User: How can a nanobody grip a surface where greasy aromatic rings sit among charged and polar groups? My target is an alpha/beta hydrolase from Coprococcus eutactus.

Target sequence: MQDVILVSIEYPNSYNYDVIRKRDLQTNPDSFLHFIVDNLIPYLEEIYSVNPENMTLTGHSLGGYWAYYALFHNDTIGKNTFTNYYIGSPSMWANTGGKFMSTYEDEYYNRTQTLNANVYVTVGADEDKNFIFSIENFYNDLQGRNYSGLNLTYEKIEGYDHNTVFKPSIKNTLLMFYKKDSE

Starting nanobody: QVQLVESGGGLVQAGASLRLSCAASGSISDGYNVILGWYRQAPGKQRELVAAITAKGTNTNYADSVKGRFTISRDRAKNMVYLQMNSLKPEDTAVYYCNFWEQEDGEPHESWGQGTQVTVSS

Predicted complex (target, then binder):
């Protein structure tokens, strides 16, 4: 396992968590991506020695919806910062001003048929069956695009639900993207 | 609120075909937040999934007992969901229910039709 810096973004305790989470991840996903790329990453690069060619973005649930948003804006707002994505139990039901994630993906595909990313998508096998189906439907549609440069993997993890699947998923993410080469 | 009305049930002989229709009233988004489906309930048994379809009509899911015999489809312009049932067997006898599943703000909501009886005689 390579050395990894894990960064968790938290809100101040005085914030209404549900309102602020919805603001940043669903209502204004562009502003949150700008914050990460333009403010947070440069700050971390001043403190830590990071590999800019192996940056991973992670999100779970509504954060998974937002992680897809970031994937399809990596070429614009994201400034090609992220190479790897873990997208956990993504809230495909979510939309931004009436735009579902399929609209953002269509817009991306109309710009280019190249998506240079490693994307790992998970869901717990014990989650709501229609929620699972919605995730699988988007994954299958994305797979069917045949983007050049995309390594897309999906796993339905047995024995886990919406609240418990993050732990095994993050372990697999680290093993997948940060394993040591034999050299 | 989406309202659902089934039609097309009836009495048929084994090996015959039937087509069930479900008319939906109200606005249905094409988003990944909506799943439409058919369920059935035989006397003394629990309601079970028969087939499901995405709002766009692009992906489907079937119970093992009906794979290869039943086809779910969606007409988005007419706001209809269909179940084509071929090679019907006596064990397909049940009340068939149209289902609408939608998730908003993390909360799932379901609507059901009144059901339509399908009886398959041996």
């Amino acid at each position: 396992m390579q050395d990894v810096i894990l960064v968790s973004i938290e809100y101040p305790n005085s914030y209404n968590y549900d309102v602020i989470r919805k603001r940043d991840l669903q209502t204004n996903p562009d502003s949150f991506l700008h914050f990460i790329v333009d403010n947070l990453i440069p700050y971390l690069e001043e403190i830590y020695s990071v590999n800019p060619e192996n940056m991973t973005l992670t999100g779970h649930s509504l954060g998974g919806y937002w992680a897809y948003y970031a994937l399809f804006h990596n070429d614009t707002i994201g400034k090609n910062t992220f190479t790897n994505y873990y997208i956990g139990s993504p809230s495909m039901w979510a939309n931004t001003g009436g735009k579902f994630m399929s609209t953002y993906e269509d817009e991306y595909y109309n710009r280019t048929q190249t998506l240079n990313a490693n994307v790992y998508v998970t869901v717990g096998a014990d989650e709501d069956k229609n929620f699972i189906f919605s995730i699988e439907n988007f994954y299958n549609d994305l797979q069917g695009r045949n983007y050049s440069g995309l390594n897309l993997t999906y796993e339905k993890i047995e024995g886990y639900d919406h609240n418990t699947v993050f732990k095994p998923s993050i372990k697999n993410t680290l093993l997948m993207f940060y394993k040591k080469d034999s050299e | 609120q989406v309202q659902l009305v089934e039609s097309g049930g009836g009495l048929v002989q084994a090996g015959a075909s039937l087509r069930l229709s479900c008319a939906a009233s109200g606005s249905i988004s094409d988003g990944y937040n909506v799943i439409l489906g058919w369920y059935r309930q035989a006397p003394g048994k629990q309601r079970e999934l028969v087939a499901a379809i995405t709002a766009k009509g692009t992906n489907t899911n079937y119970a093992d007992s009906v794979k290869g015999r039943f086809t779910i489809s969606r007409d988005r312009a007419k706001n209809m969901v269909y179940l084509q049932m071929n090679s019907l067997k006596p064990e397909d006898t049940a009340v068939y229910y149209c289902n609408f599943w939608e998730q908003e703000d993390g909360e799932p909501h379901e609507s059901w039709g009144q059901g339509t009886q399908v009886t398959v005689s041996s």

Model: It has to cover the rings without burying polar groups unpartnered. The target's helical F131, F133 and F138 and loop residues W93 and F100 lie near D128, N130, N137 and D141. Numbering is sequential along each chain, with no antibody scheme. All structures and binding changes here are computed, not measured.

User: Each design modifies the incumbent, the leading nanobody at that point. What happens with the replacements Y32D, N33D, N59T and Q103W?

Model: Predicted affinity falls sharply, and no reliable pose emerges. Originally, Y32 in CDR1 lies against target M92, S102, N137 and F138 and hydrogen-bonds to D141, while N33 covers target W93 and F100. Carboxylates may suit this aromatic, acidic patch poorly, but the simultaneous changes prevent assigning blame.

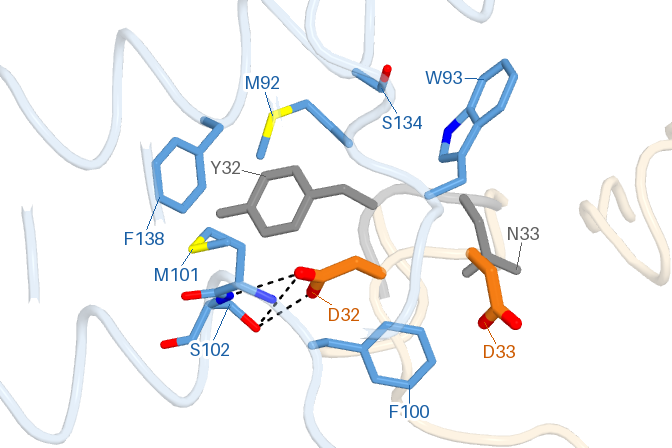
Y32D and N33D near target W93, F100 and F138, with old side chains gray, new ones orange and target residues blue. Dashes in these pictures mark polar contacts in a single prediction; some don't hold up in repeat predictions, and the text doesn't count them.

User: What about W101F in CDR3?

Model: The calculation strongly disfavors it. W101 rests against target N130 and F131, whereas phenylalanine yields no dependable placement. The larger indole, or its hydrogen-bonding NH, probably matters.

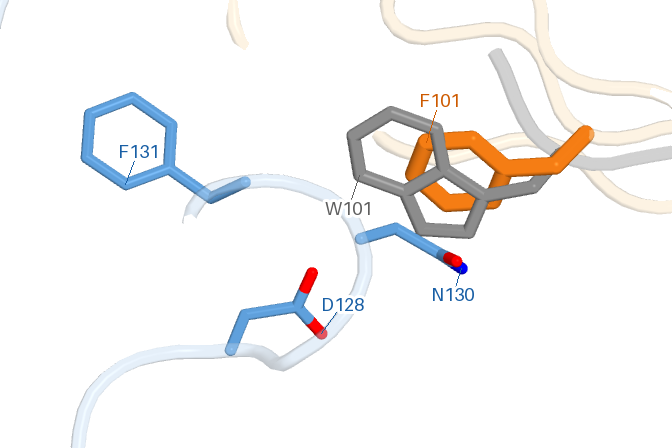
W101F beside target D128, N130 and F131.

User: And I35V in CDR1?

Model: Computed binding holds steady, so I35 stays. Both side chains meet target N130 and F133, suggesting that isoleucine's extra carbon adds little.

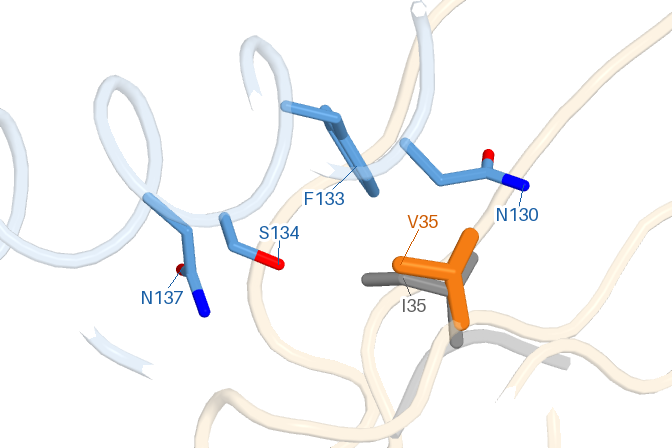
I35V beside target N130 and F133.

User: How does G106D in CDR3 fare?

Model: Predicted affinity rises, making this the incumbent. Glycine only grazes target W93, while aspartate forms a salt bridge with target R21. Binder W101 also gains contact and a hydrogen bond with target D128, although binder D105 loses its bridge to target K22. The benefit could therefore be indirect.

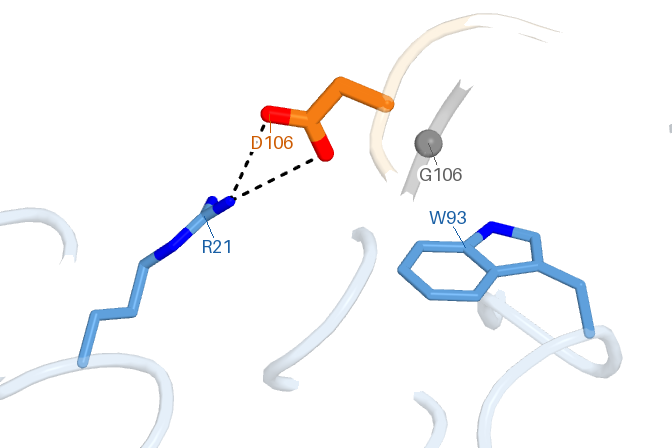
G106D with target R21 and W93.

User: What does D106Q do?

Model: Predicted binding is essentially unchanged, and D106 remains. Glutamine gives up the salt bridge and merely brushes target R21 and W93. The charge thus seems dispensable; replacing flexible glycine may be what helps the loop.

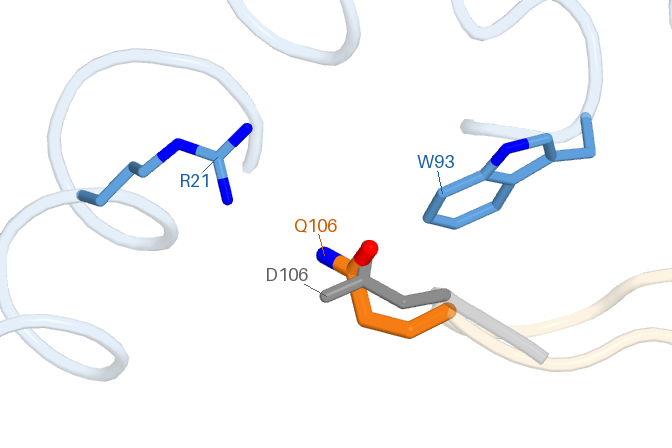
D106Q with target R21 and W93.

User: And I35L?

Model: Computed binding goes down. Leucine still meets target N130 and F133, but surrounding contacts shift. Binder L49 gains target F133 and binder N59 hydrogen-bonds to target D141, while binder Y32 loses target M92 and binder W101 loses its bond to target D128. Isoleucine and valine both branch at the beta carbon, a shape that may fit better here.

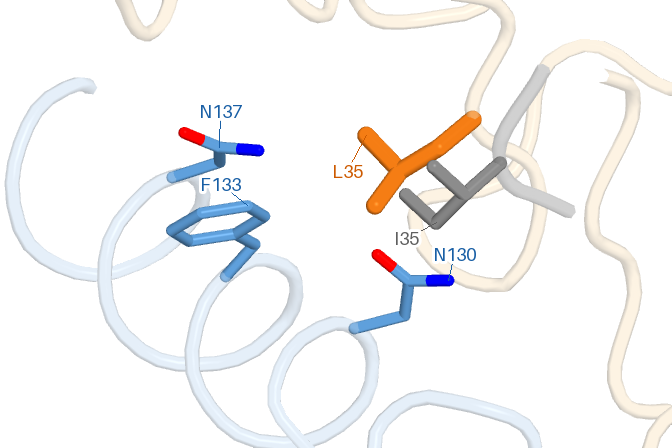
I35L near target N130, F133 and N137.

User: What about Y32F, I53K, Q103M and D105N together?

Model: They are predicted to destabilize the complex. F32 keeps tyrosine's neighbors but lacks the hydroxyl that bonds to target D141. K53 remains peripheral, M103 adds target F131, and N105 settles against target W93. Binder W101 again loses its bond to target D128. Lost hydrogen bonds may outweigh the added contact, though no replacement is isolated.

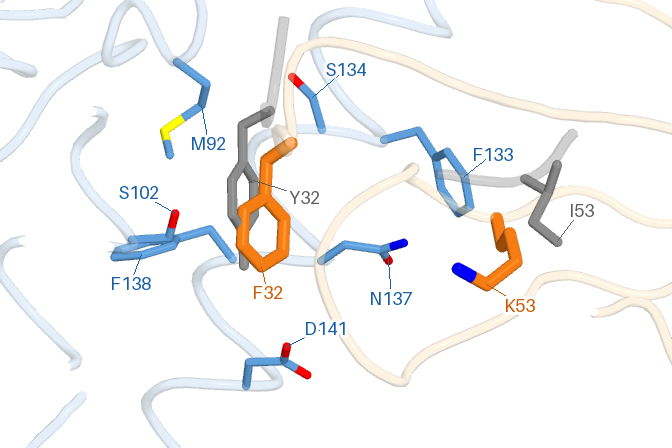
Y32F and I53K near target F133, F138 and D141.

User: And T54N, E102K, Q103S and H109Y?

Model: Predicted binding is much weaker. In CDR2, N54 keeps target N137 but loses threonine's contact with F133. S103 still meets target W93, and positions 102 and 109 have no stable target partner before or after. Binder D106 loses its bridge to target R21, but these modest changes do not explain so large a drop.

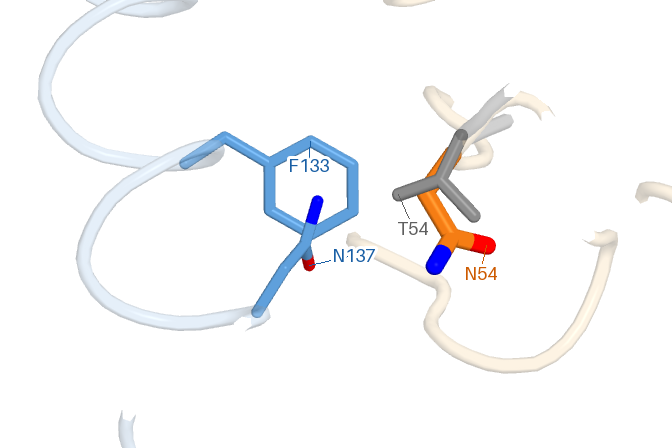
T54N beside target F133 and N137.

User: What happens with Y32A?

Model: The calculation favors it, and it becomes the incumbent. Alanine gives up tyrosine's contacts, including the bond to target D141, and touches target F100 instead. Binder N59 now hydrogen-bonds to D141. Removing the ring may let the loops settle differently, but the contacts give no clear explanation.

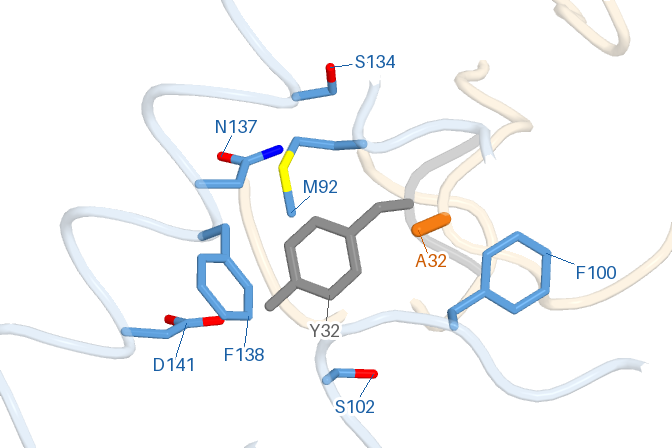
Y32A among target M92, F100, F138 and D141.

User: How about A32Y, A52R, T54R and T60A?

Model: Predicted affinity rises, and the set carries forward. Y32 returns to target S102, N137 and F138 and bonds to D141. In CDR2, R52 keeps alanine's contact with target F133 and adds hydrogen bonds to N130 and the K129 backbone. R54 forms a salt bridge with target D141, where threonine only skimmed F133 and N137. Position 60 stays marginal. Arginine's reach and charge plausibly suit these partners, but the gain belongs to the group.

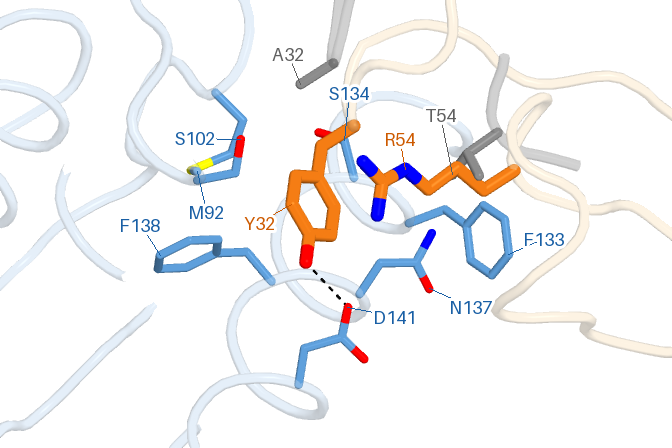
A32Y and T54R near target N137, F138 and D141.

User: What about I53W, Q103L, E104I and D105M?

Model: Computed binding goes down steeply, with no trustworthy pose. Beforehand, Q103 lies against target W93, while the other positions only skirt target W93 or F133. Making CDR3 greasier or enlarging position 53 might disturb the loops, but the cause is unresolved.

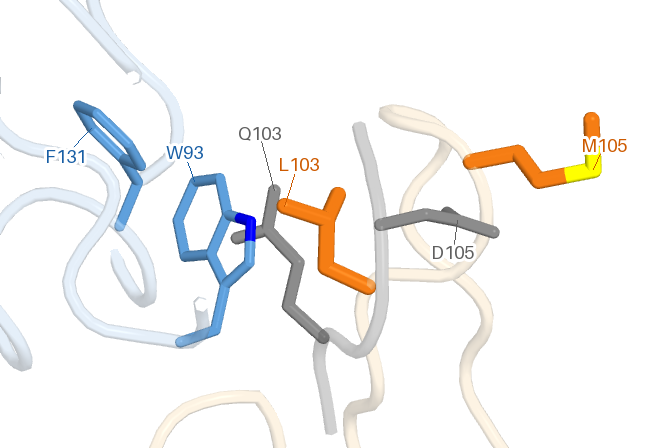
Q103L and D105M near target W93 and F131.

User: And Y32N?

Model: It is predicted to destabilize the complex greatly. Asparagine touches target F100 and hydrogen-bonds to S102, abandoning N137, F138 and D141. Binder R52 also loses its bond to the target K129 backbone. Size alone is an unlikely explanation, since alanine is favored earlier. Burying an amide may be costly, or tyrosine may matter more with the altered CDR2.

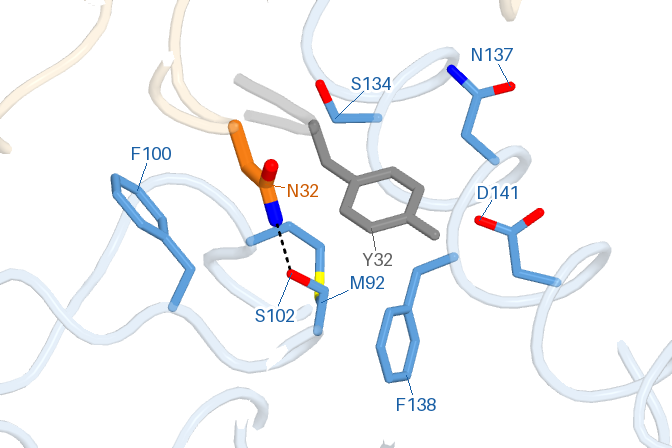
Y32N among target F100, S102, F138 and D141.

User: What does N59Y in CDR2 do?

Model: Predicted affinity scarcely moves, so N59 stays. Asparagine meets target N137 and bonds to D141. Tyrosine does both, while adding target F133, N140 and a bond to the D141 backbone. However, binder R52 loses its bond to target K129, and binder W101 its bond to target D128, so gains and losses may cancel.

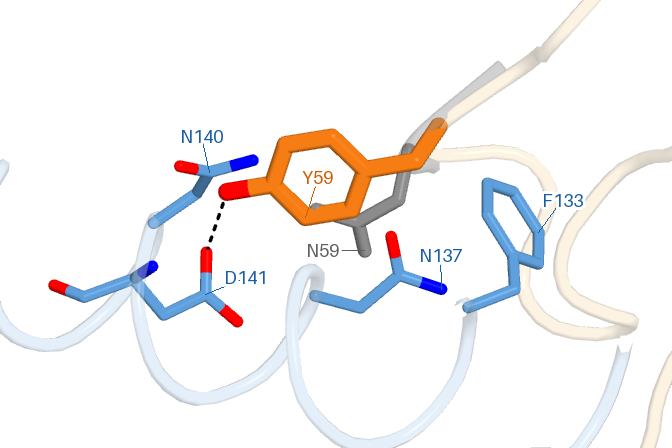
N59Y with target F133, N137, N140 and D141.

User: And R52Y, N59Y, N99D and D105W?

Model: This combination is heavily disfavored by the calculation. Y52 touches target F133 without arginine's hydrogen bonds, and Y59 meets target D141 without bonding to it. D99 loses a faint contact with target N130, while W105 reaches target L62 and W93. N59Y is tolerated alone, so the other replacements, or their interplay with it, are likelier causes.

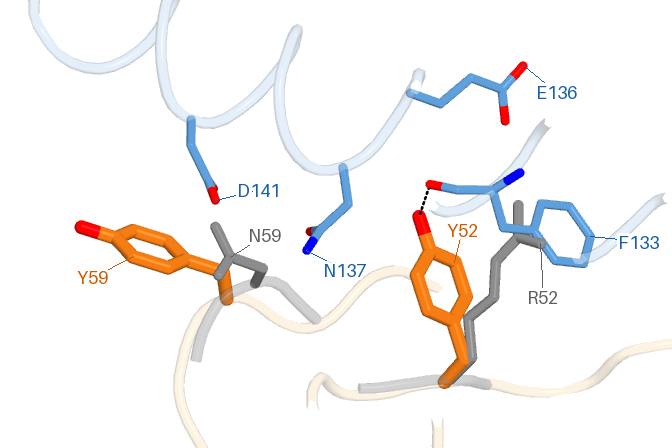
N59Y and R52Y near target F133, E136, N137 and D141, with the old binder overlaid on the new pose.

User: What about R52A?

Model: Computed binding stays about level, and the incumbent keeps R52. Alanine retains target F133 but loses the bonds to K129 and N130. Binder L49 gains target K129 and F133, and binder I35 gains target S134, perhaps compensating. Arginine's hydrogen bonds therefore appear optional.

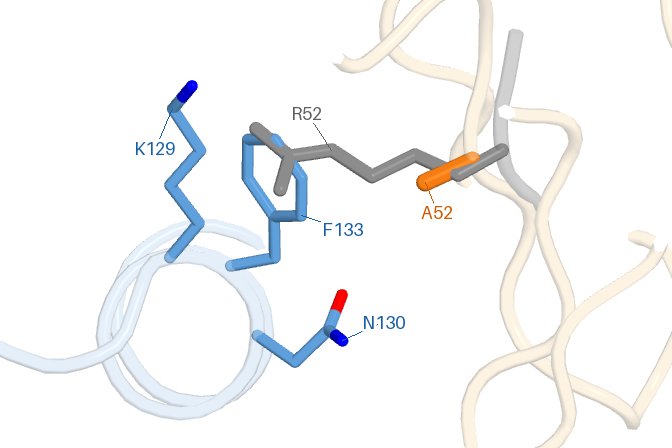
R52A beside target K129, N130 and F133.

User: Which design comes out best overall?

Model: The one carrying A52R, T54R, T60A and G106D, with Y32 restored. Its predicted binding is far stronger than the starting nanobody's, and its modelled interface is confident.

Final nanobody: QVQLVESGGGLVQAGASLRLSCAASGSISDGYNVILGWYRQAPGKQRELVARIRAKGTNANYADSVKGRFTISRDRAKNMVYLQMNSLKPEDTAVYYCNFWEQEDDEPHESWGQGTQVTVSS

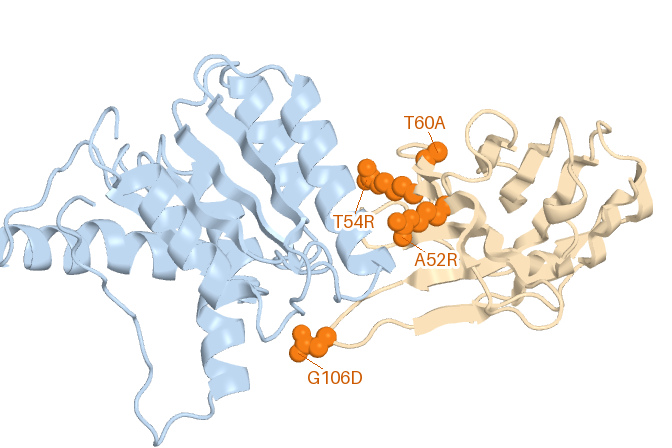
The whole final complex, target pale blue and binder pale orange, with side chains that differ from the start as orange spheres.

User: So what does this target want from a binder?

Model: The predictions favor covering its aromatic rings while pairing the nearby aspartates. Binder position 101 needs tryptophan rather than phenylalanine, lying against target N130 and F131 and bonding to D128. Position 35 prefers isoleucine or valine against target N130 and F133, with binder N61 also covering F133. Binder N33 and Q103 cover target W93.

Around target D141, the best design places Y32 and N59 as hydrogen-bond donors and R54 as a countercharge, although R54 is never tested alone. Alanine at 32 is also favored before CDR2 changes. Position 59 accepts asparagine or tyrosine, and 52 accepts arginine or alanine. At 106, aspartate is favored over glycine and glutamine does about as well, so a salt bridge seems unnecessary.

The calculations argue against W101F, I35L and Y32N, and more tentatively against acidic residues at 32 and 33 or several hydrophobic replacements in CDR3. Extra contacts alone do not ensure stronger predicted binding.